# A nanobody against a Chloroflexota DUF4177 domain

This site on a DUF4177 domain-containing protein from Chloroflexota poses a problem of mixed chemistry. Its strands and loops place charged side chains beside hydrophobic ones, so a binder must cover nonpolar surface while compensating the polar groups it removes from water. All structures and binding outcomes described here come from computation rather than measurement.

Target sequence: MAATRWLYATVDFIREKAQVTVLMPNGDHRVTAVESEDEAFTVIAQMGSEGWELTGAEQQVRTRVLIEATYTDFRRLWFKKPIDG

Starting nanobody (VHH) sequence: QVQLVESGGGLVQAGGSLRLSCAVSGRLSSDDVLGWFRQAPGKEREFVAGIDLDDGKTYVADSAKGRFTISRDNAKNSVYLQMDSLKPEDTALYYCAAEILVWDYDIGDWVDILYWGQGTQVTVSS

The two are predicted to dock like this:
């Protein structure tokens, strides 16, 4: 029996914007911009319907350049999906 | 592309008031930051006030606290700086600035870009 193989993806929230990165088995990746948080939630729901499983989350702190303020404005959600054989 | 056009500068007596306006053309989102900087002759450009469009939180430099107020008009895509109790040391060229999150297709990431206006002169006489 072959071991389960996985596709991986992230959904990053950057302030009110987001992006989806899908890691391809050939070592490439595809990145798609998401213009709003509401759209990102819709994308996540669709990912779930397509078999993606949420596996982790992380946050990062960023500094706004114009006002030199530090605040949490980055979250990354990790997903995996089995590769259909 | 975003363009910033300042207006409202001029000559005013010490103790007086002035209201600067910054008209923003182009697309803004609620997660952008707008602000005001100033530069007096022989000095570096310095932060005066800023507003985070996401939550409306304002930031005012210590030298301007209690005297200057930043506000926005969402309907007109404009930001204002109300300057009260003006002092001769407030004399400077005042710049509107924007920090905008823009998608960079080449690197595949959201990046912050700074945009600057051309400035409006404020002169406070004794």
């Amino acid at each position: 029996m072959a071991a389960t193989r996985w596709l991986y993806a992230t959904v990053d929230f950057i302030r009110e914007k987001a992006q989806v990165t899908v890691l391809m088995p050939n070592g490439d990746h595809r990145v798609t911009a998401v213009e709003s948080e509401d759209e990102a939630f819709t994308v996540i729901a669709q990912m779930g319907s397509e078999g993606w499983e949420l596996t982790g989350a992380e946050q990062q702190v960023r500094t706004r350049v114009l006002i030199e303020a530090t605040y949490t404005d980055f979250r990354r959600l990790w997903f995996k999906k089995p590769i259909d054989g | 592309q975003v363009q910033l056009v300042e207006s409202g500068g001029g000559l005013v007596q010490a103790g007086g008031s002035l209201r600067l306006s910054c008209a923003v053309s182009g697309r803004l989102s609620s997660d952008d930051v707008l602000g005001w900087f100033r530069q007096a002759p022989g000095k570096e450009r310095e932060f005066v006030a800023g507003i985070d469009l996401d939550d409306g939180k304002t930031y005012v430099a210590d030298s301007a606290k209690g005297r200057f107020t930043i506000s926005r008009d969402n309907a007109k895509n404009s930001v204002y700086l109300q300057m009260d109790s003006l002092k001769p040391e407030d004399t400077a060229l005042y710049y509107c600035a924007a920090e905008i999150l823009v998608w960079d297709y080449d690197i595949g990431d959201w990046v912050d870009i700074l945009y600057w206006g051309q400035g409006t002169q404020v002169t406070v006489s004794s």

Numbering is sequential along each chain, not by an antibody scheme. Target residues are always labelled as such, and all others belong to the nanobody. Each mutant is compared with the baseline, the best design up to that point.

## CDR1 and the target loops

The mutation D32E lengthens an acidic CDR1 side chain that only grazes target R64. Predicted affinity is essentially unchanged, and the starting design remains the baseline. E32 is just as peripheral, so the extra methylene appears to bring no useful charge pairing.

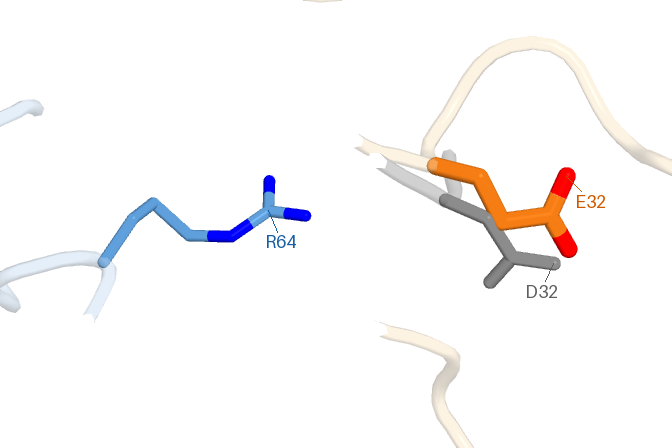
D32E beside target R64, with the old side chain in gray, the new one in orange and the target in blue. Dashes in these pictures mark polar contacts in a single prediction; the text goes by what most predictions agree on, which may be fewer bonds.

The next mutant combines D31N and V33Q. D31 lies against target R15 and E16, with backbone hydrogen bonds to target R15 and R64, while V33 contacts target R64, L66 and I67. Predicted affinity increases, and both mutations enter the baseline.

N31 keeps the backbone bond to target R64 and now rests on target I14. Q33 hydrogen-bonds to target T70 and to the backbone of target I67, and D52 gains a salt bridge with target R15. Glutamine can satisfy polar groups that valine cannot, and asparagine removes a negative charge near target E16. Either could explain the gain, as the mutations are not tested separately.

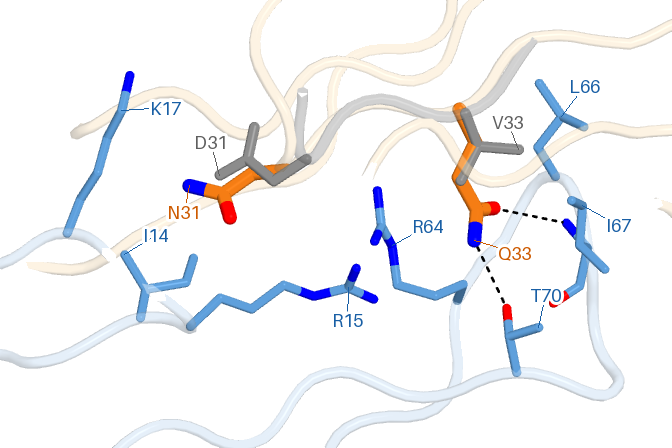
D31N and V33Q among target I14, R15, R64, I67 and T70, with the old binder superposed on the new pose.

## CDR contacts across the loops and strands

Y59F removes the hydroxyl from a CDR2 tyrosine resting on target I67 and T70. The mutant scores level with the baseline and is not kept. F59 touches the same residues, suggesting that the hydroxyl contributes little.

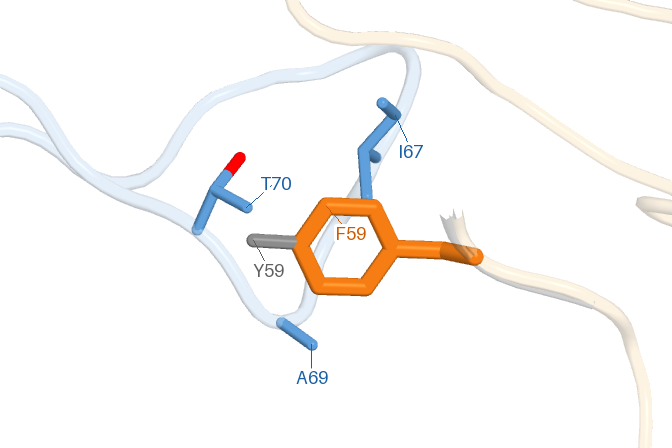
Y59F next to target I67, A69 and T70.

Y59R and Y105A together replace that ring and a CDR3 tyrosine that lies on target V31. The predicted effect is strongly negative. No reliable bound arrangement emerges, so new contacts cannot be assigned. Lost aromatic packing or added positive charge near an arginine-rich surface may be responsible, but neither mutation can be singled out.

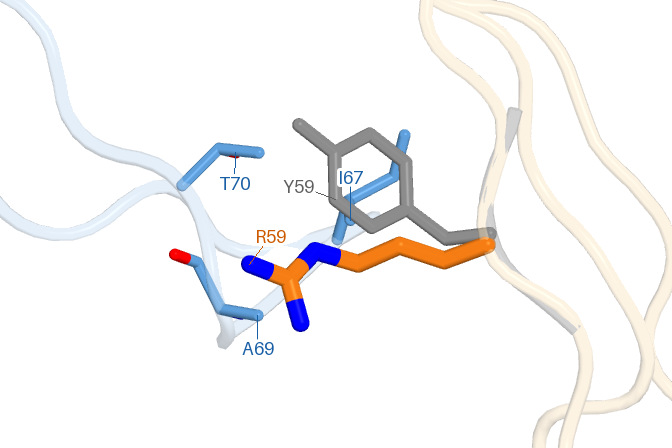
Y59R, placed on the earlier design's pose, with target I67, A69 and T70.

In CDR3, W103 contacts target D12 and Q19, and W103T exchanges it for a small polar residue. Predicted affinity decreases. T103 hydrogen-bonds to target Q19, but this apparently does not replace the broad contact that an indole makes across the strands.

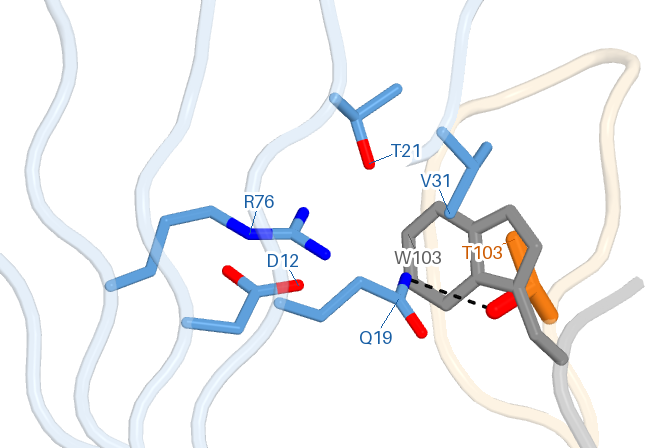
W103T with target D12, Q19, T21, V31 and R76.

N31R is paired with Y59V, altering the residues that meet target I14 and R64 and target I67 and T70, respectively. This mutant scores far below the baseline. Its position on the target is too uncertain for contacts to be read. Arginine may be repelled by target R15 and K17, and valine may be too short to stand in for the ring, but the effects are not separable.

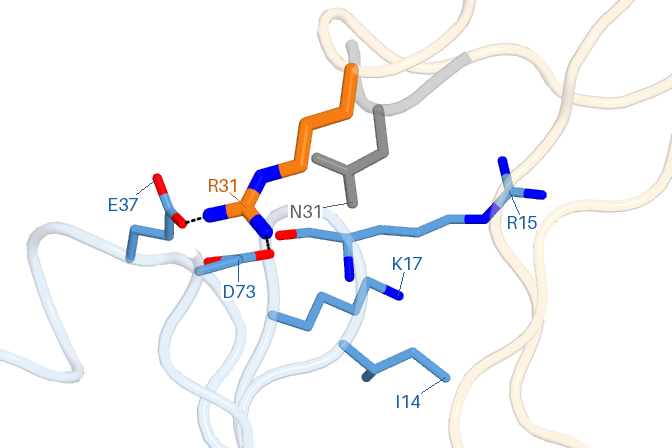
N31R in the vicinity of target I14, R15 and K17.

N31Y alone puts an aromatic ring in place of the amide beside target I14. The predicted effect is neutral, and N31 stays. Y31 preserves the backbone bond to target R64 and spreads over target I14, R15 and K17, while L101 loses contact with target R64 and D112 with target V65. These gains and losses may cancel.

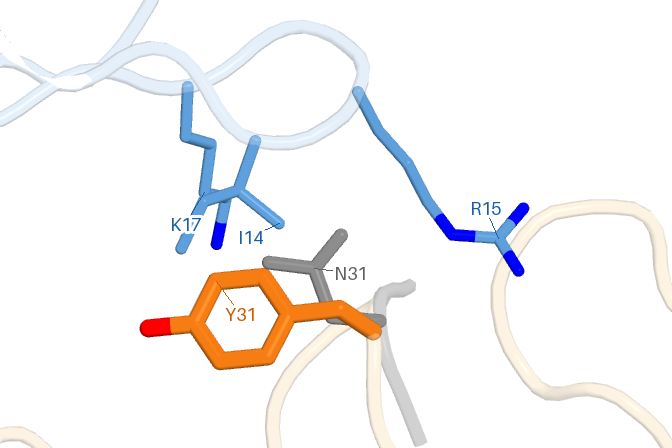
N31Y alongside target I14, R15 and K17.

G50Y adds a large side chain at a CDR2 glycine that has only marginal contact with target I67. The mutant scores below the baseline. Y50 does reach target I67, but the nanobody shifts, and Q33 loses both its packing on that residue and its hydrogen bond to the backbone there. The ring seems to displace a better interaction than it supplies.

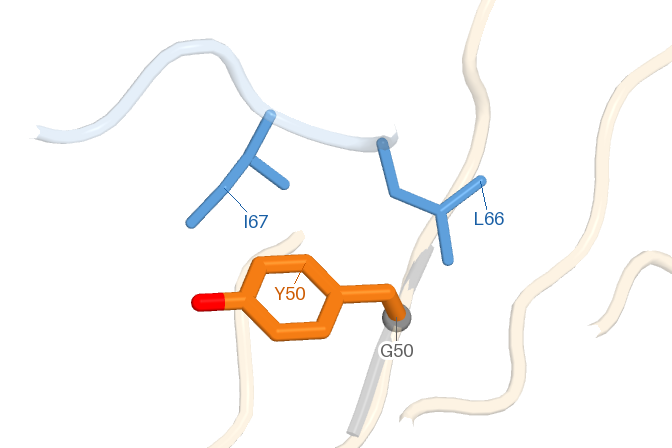
G50Y near target L66 and I67, with the old binder superposed on the new pose.

## CDR3 on the target strands

W110 covers target I14 and F74 and bonds through its backbone to target R62. With W110V, predicted affinity decreases. V110 retains the backbone bond and the contact with target F74, but neither it nor L101 now touches target I14. Valine is probably too small to span this hydrophobic patch.

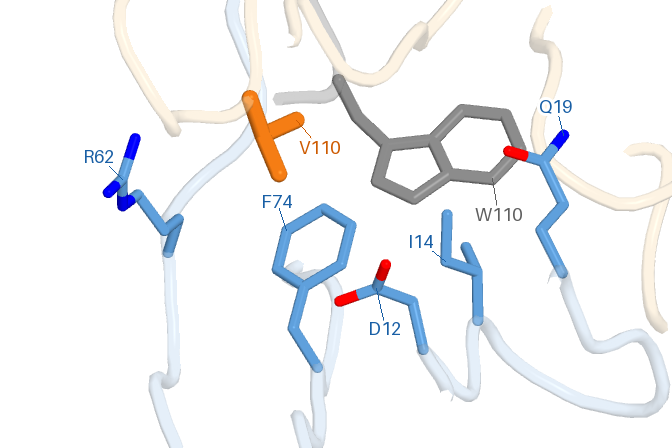
W110V among target D12, I14, Q19, R62 and F74.

G108L gives a side chain to a glycine whose backbone hydrogen-bonds to target R76. The predicted effect is positive, and L108 joins N31 and Q33 in the baseline. The leucine preserves that bond and settles against target L23 and H29. It likely covers available surface with little disturbance to the rest of the interface.

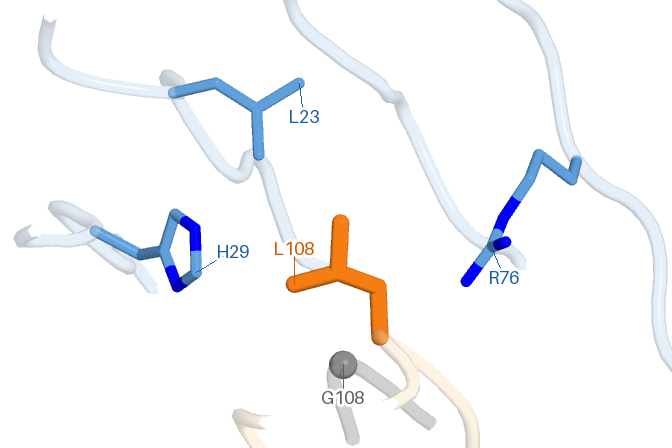
G108L with target L23, H29 and R76.

N31D and W110E introduce two carboxylates. N31 touches target I14, and W110 now lies over target I14, Q19 and F74. The pair scores below the baseline. D31 keeps only its backbone bond to target R64. E110 still touches target I14 and forms a salt bridge with target R62, but gives up the backbone bond to that arginine and the contacts with target Q19 and F74. Loss of the indole is a plausible cause, in line with W110V, although N31D may contribute.

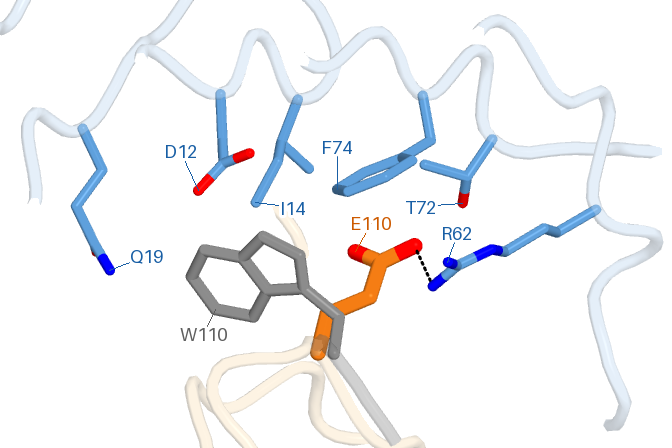
W110E among target D12, I14, Q19, R62, T72 and F74.

D109E extends an acid that forms a salt bridge with target R62. Predicted affinity holds steady, so D109 is retained. E109 pairs with target R76 instead, apparently an even exchange of one arginine for another.

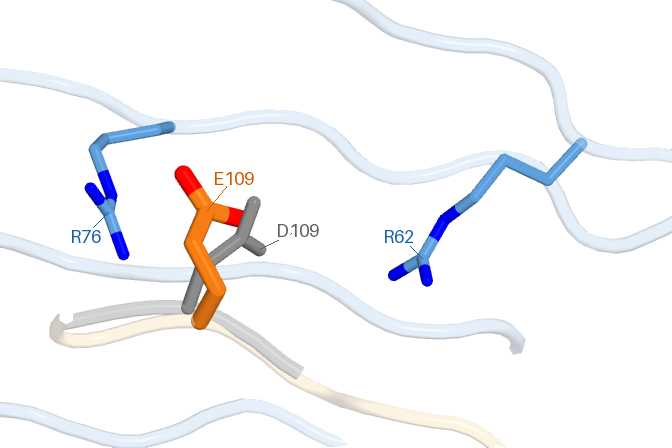
D109E with target R62 and R76.

## The hydrophobic loop and the outer strand surface

G50F places a ring with no hydroxyl at the glycine on the fringe of target I67. Predicted affinity decreases sharply. F50 contacts target L66 and I67, but Q33 loses its bond to the backbone of target I67, and Y59 loses contact with that residue. Both aromatic replacements disrupt the same hydrogen bond, which points to bulk as the problem at position 50.

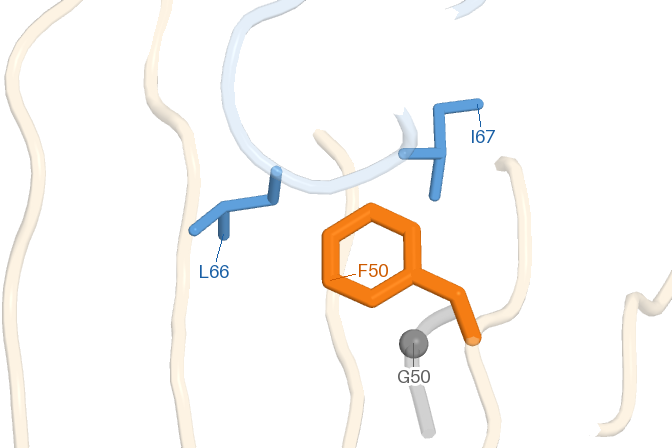
G50F beside target L66 and I67.

Y105 lies against target H29 and V31, and Y105D replaces it with a short acid. The mutant scores far above the baseline, and D105 is carried forward. The aspartate stays in contact with target H29 and adds a hydrogen bond to it, while W103 takes over the contact with target V31. Further away, E99 gains a salt bridge with target R15 as D52 loses one. A carboxylate is a good acceptor for an imidazole NH, which may explain the benefit together with these rearrangements.

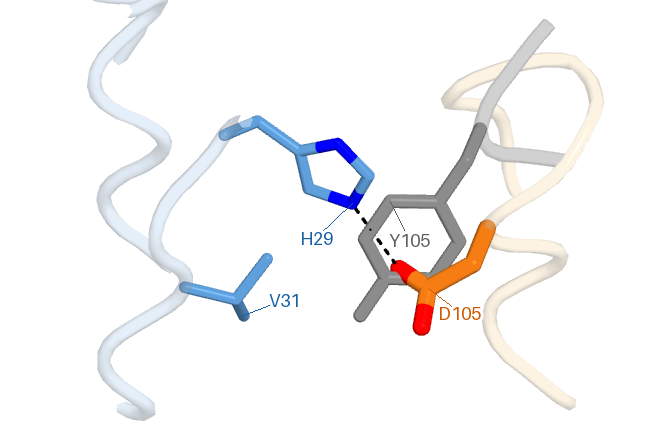
Y105D beside target H29 and V31.

At the base of CDR3, A97Y enlarges an alanine that just brushes target L66. The predicted effect is large and negative. Y97 meets target L66, but Q33 loses its packing on target I67 and its hydrogen bonds to target I67 and T70. New salt bridges from D52 and D54 do not make up the difference. As at position 50, added bulk seems to unseat the target loop.

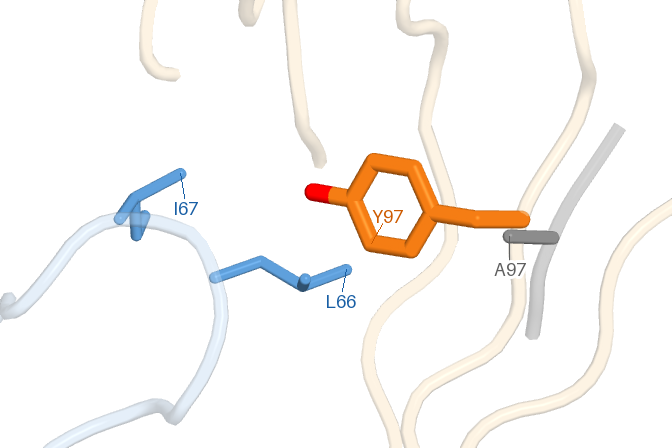
A97Y near target L66 and I67.

D52G and A98I change residues that make only glancing contact with target I67 and L66, respectively. The mutant scores about the same as the baseline, and neither mutation is adopted. Both new residues remain at the margin, which may explain the tolerance, although E99 loses its hydrogen bond to the backbone of target L66.

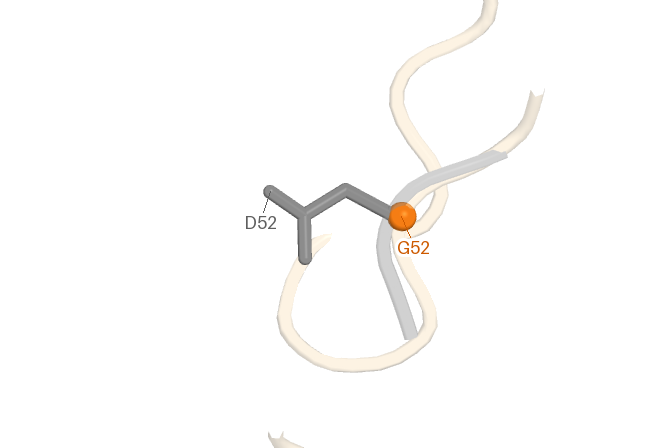
D52G, with no target residue near enough to be drawn.

L114F substitutes an aromatic ring for a CDR3 leucine seated against target V65 and L66. Predicted affinity decreases substantially. F114 touches the same residues, so its own contacts do not explain the result. The cost may be indirect, since target R15 leaves E99, L101 and D112 in CDR3 and pairs with D52 and D54 in CDR2.

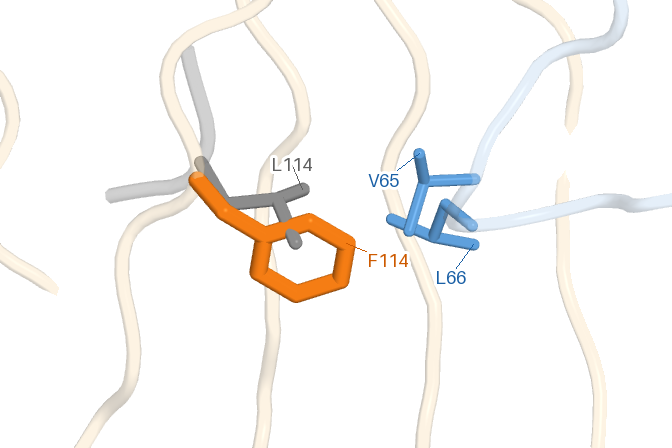
L114F against target V65 and L66.

## The interface as a whole

The best design carries D31N, V33Q, Y105D and G108L. It scores far above the starting nanobody, and its interface is predicted with confidence.

Final sequence: QVQLVESGGGLVQAGGSLRLSCAVSGRLSSNDQLGWFRQAPGKEREFVAGIDLDDGKTYVADSAKGRFTISRDNAKNSVYLQMDSLKPEDTALYYCAAEILVWDDDILDWVDILYWGQGTQVTVSS

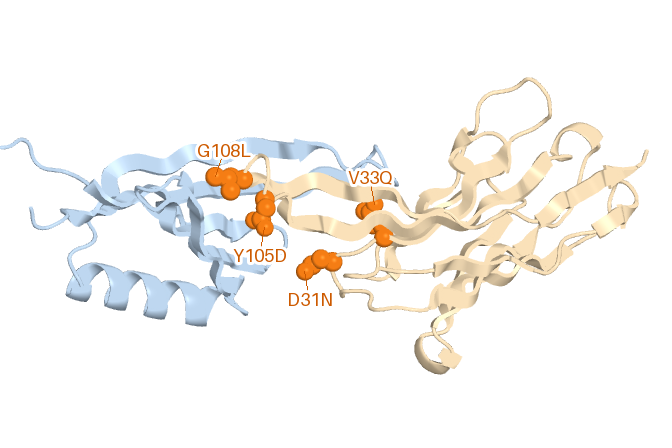
The final complex, with the target in pale blue, the nanobody in pale orange and the side chains that differ from the start as orange spheres.

On the target strands, the predictions favor broad aromatic coverage bordered by smaller side chains. W110 spans target D12, I14, Q19 and F74, W103 covers target Q19 and V31, and shrinking either lowers predicted affinity. Target H29 is best served, among the residues tried, by a short hydrogen-bond acceptor at position 105 and an aliphatic side chain at 108. Either acid at position 109 finds a target arginine.

Around the target loops, the predictions favor polar anchors and closely fitting hydrophobic contacts. Q33 bonds to target I67 and T70, and N31, introduced with it, bonds to target R15 and R64. E99 pairs with both of those arginines and F37 contacts target L66, though neither nanobody residue is tested by mutation. Position 59 accepts tyrosine or phenylalanine, whereas position 114 prefers leucine to phenylalanine.

The predictions disfavor aromatic bulk at positions 50, 97 and 114 and, less certainly, arginine at 31 or loss of the ring at 59. Added bulk appears to help where it reaches free surface and leaves the existing hydrogen bonds intact.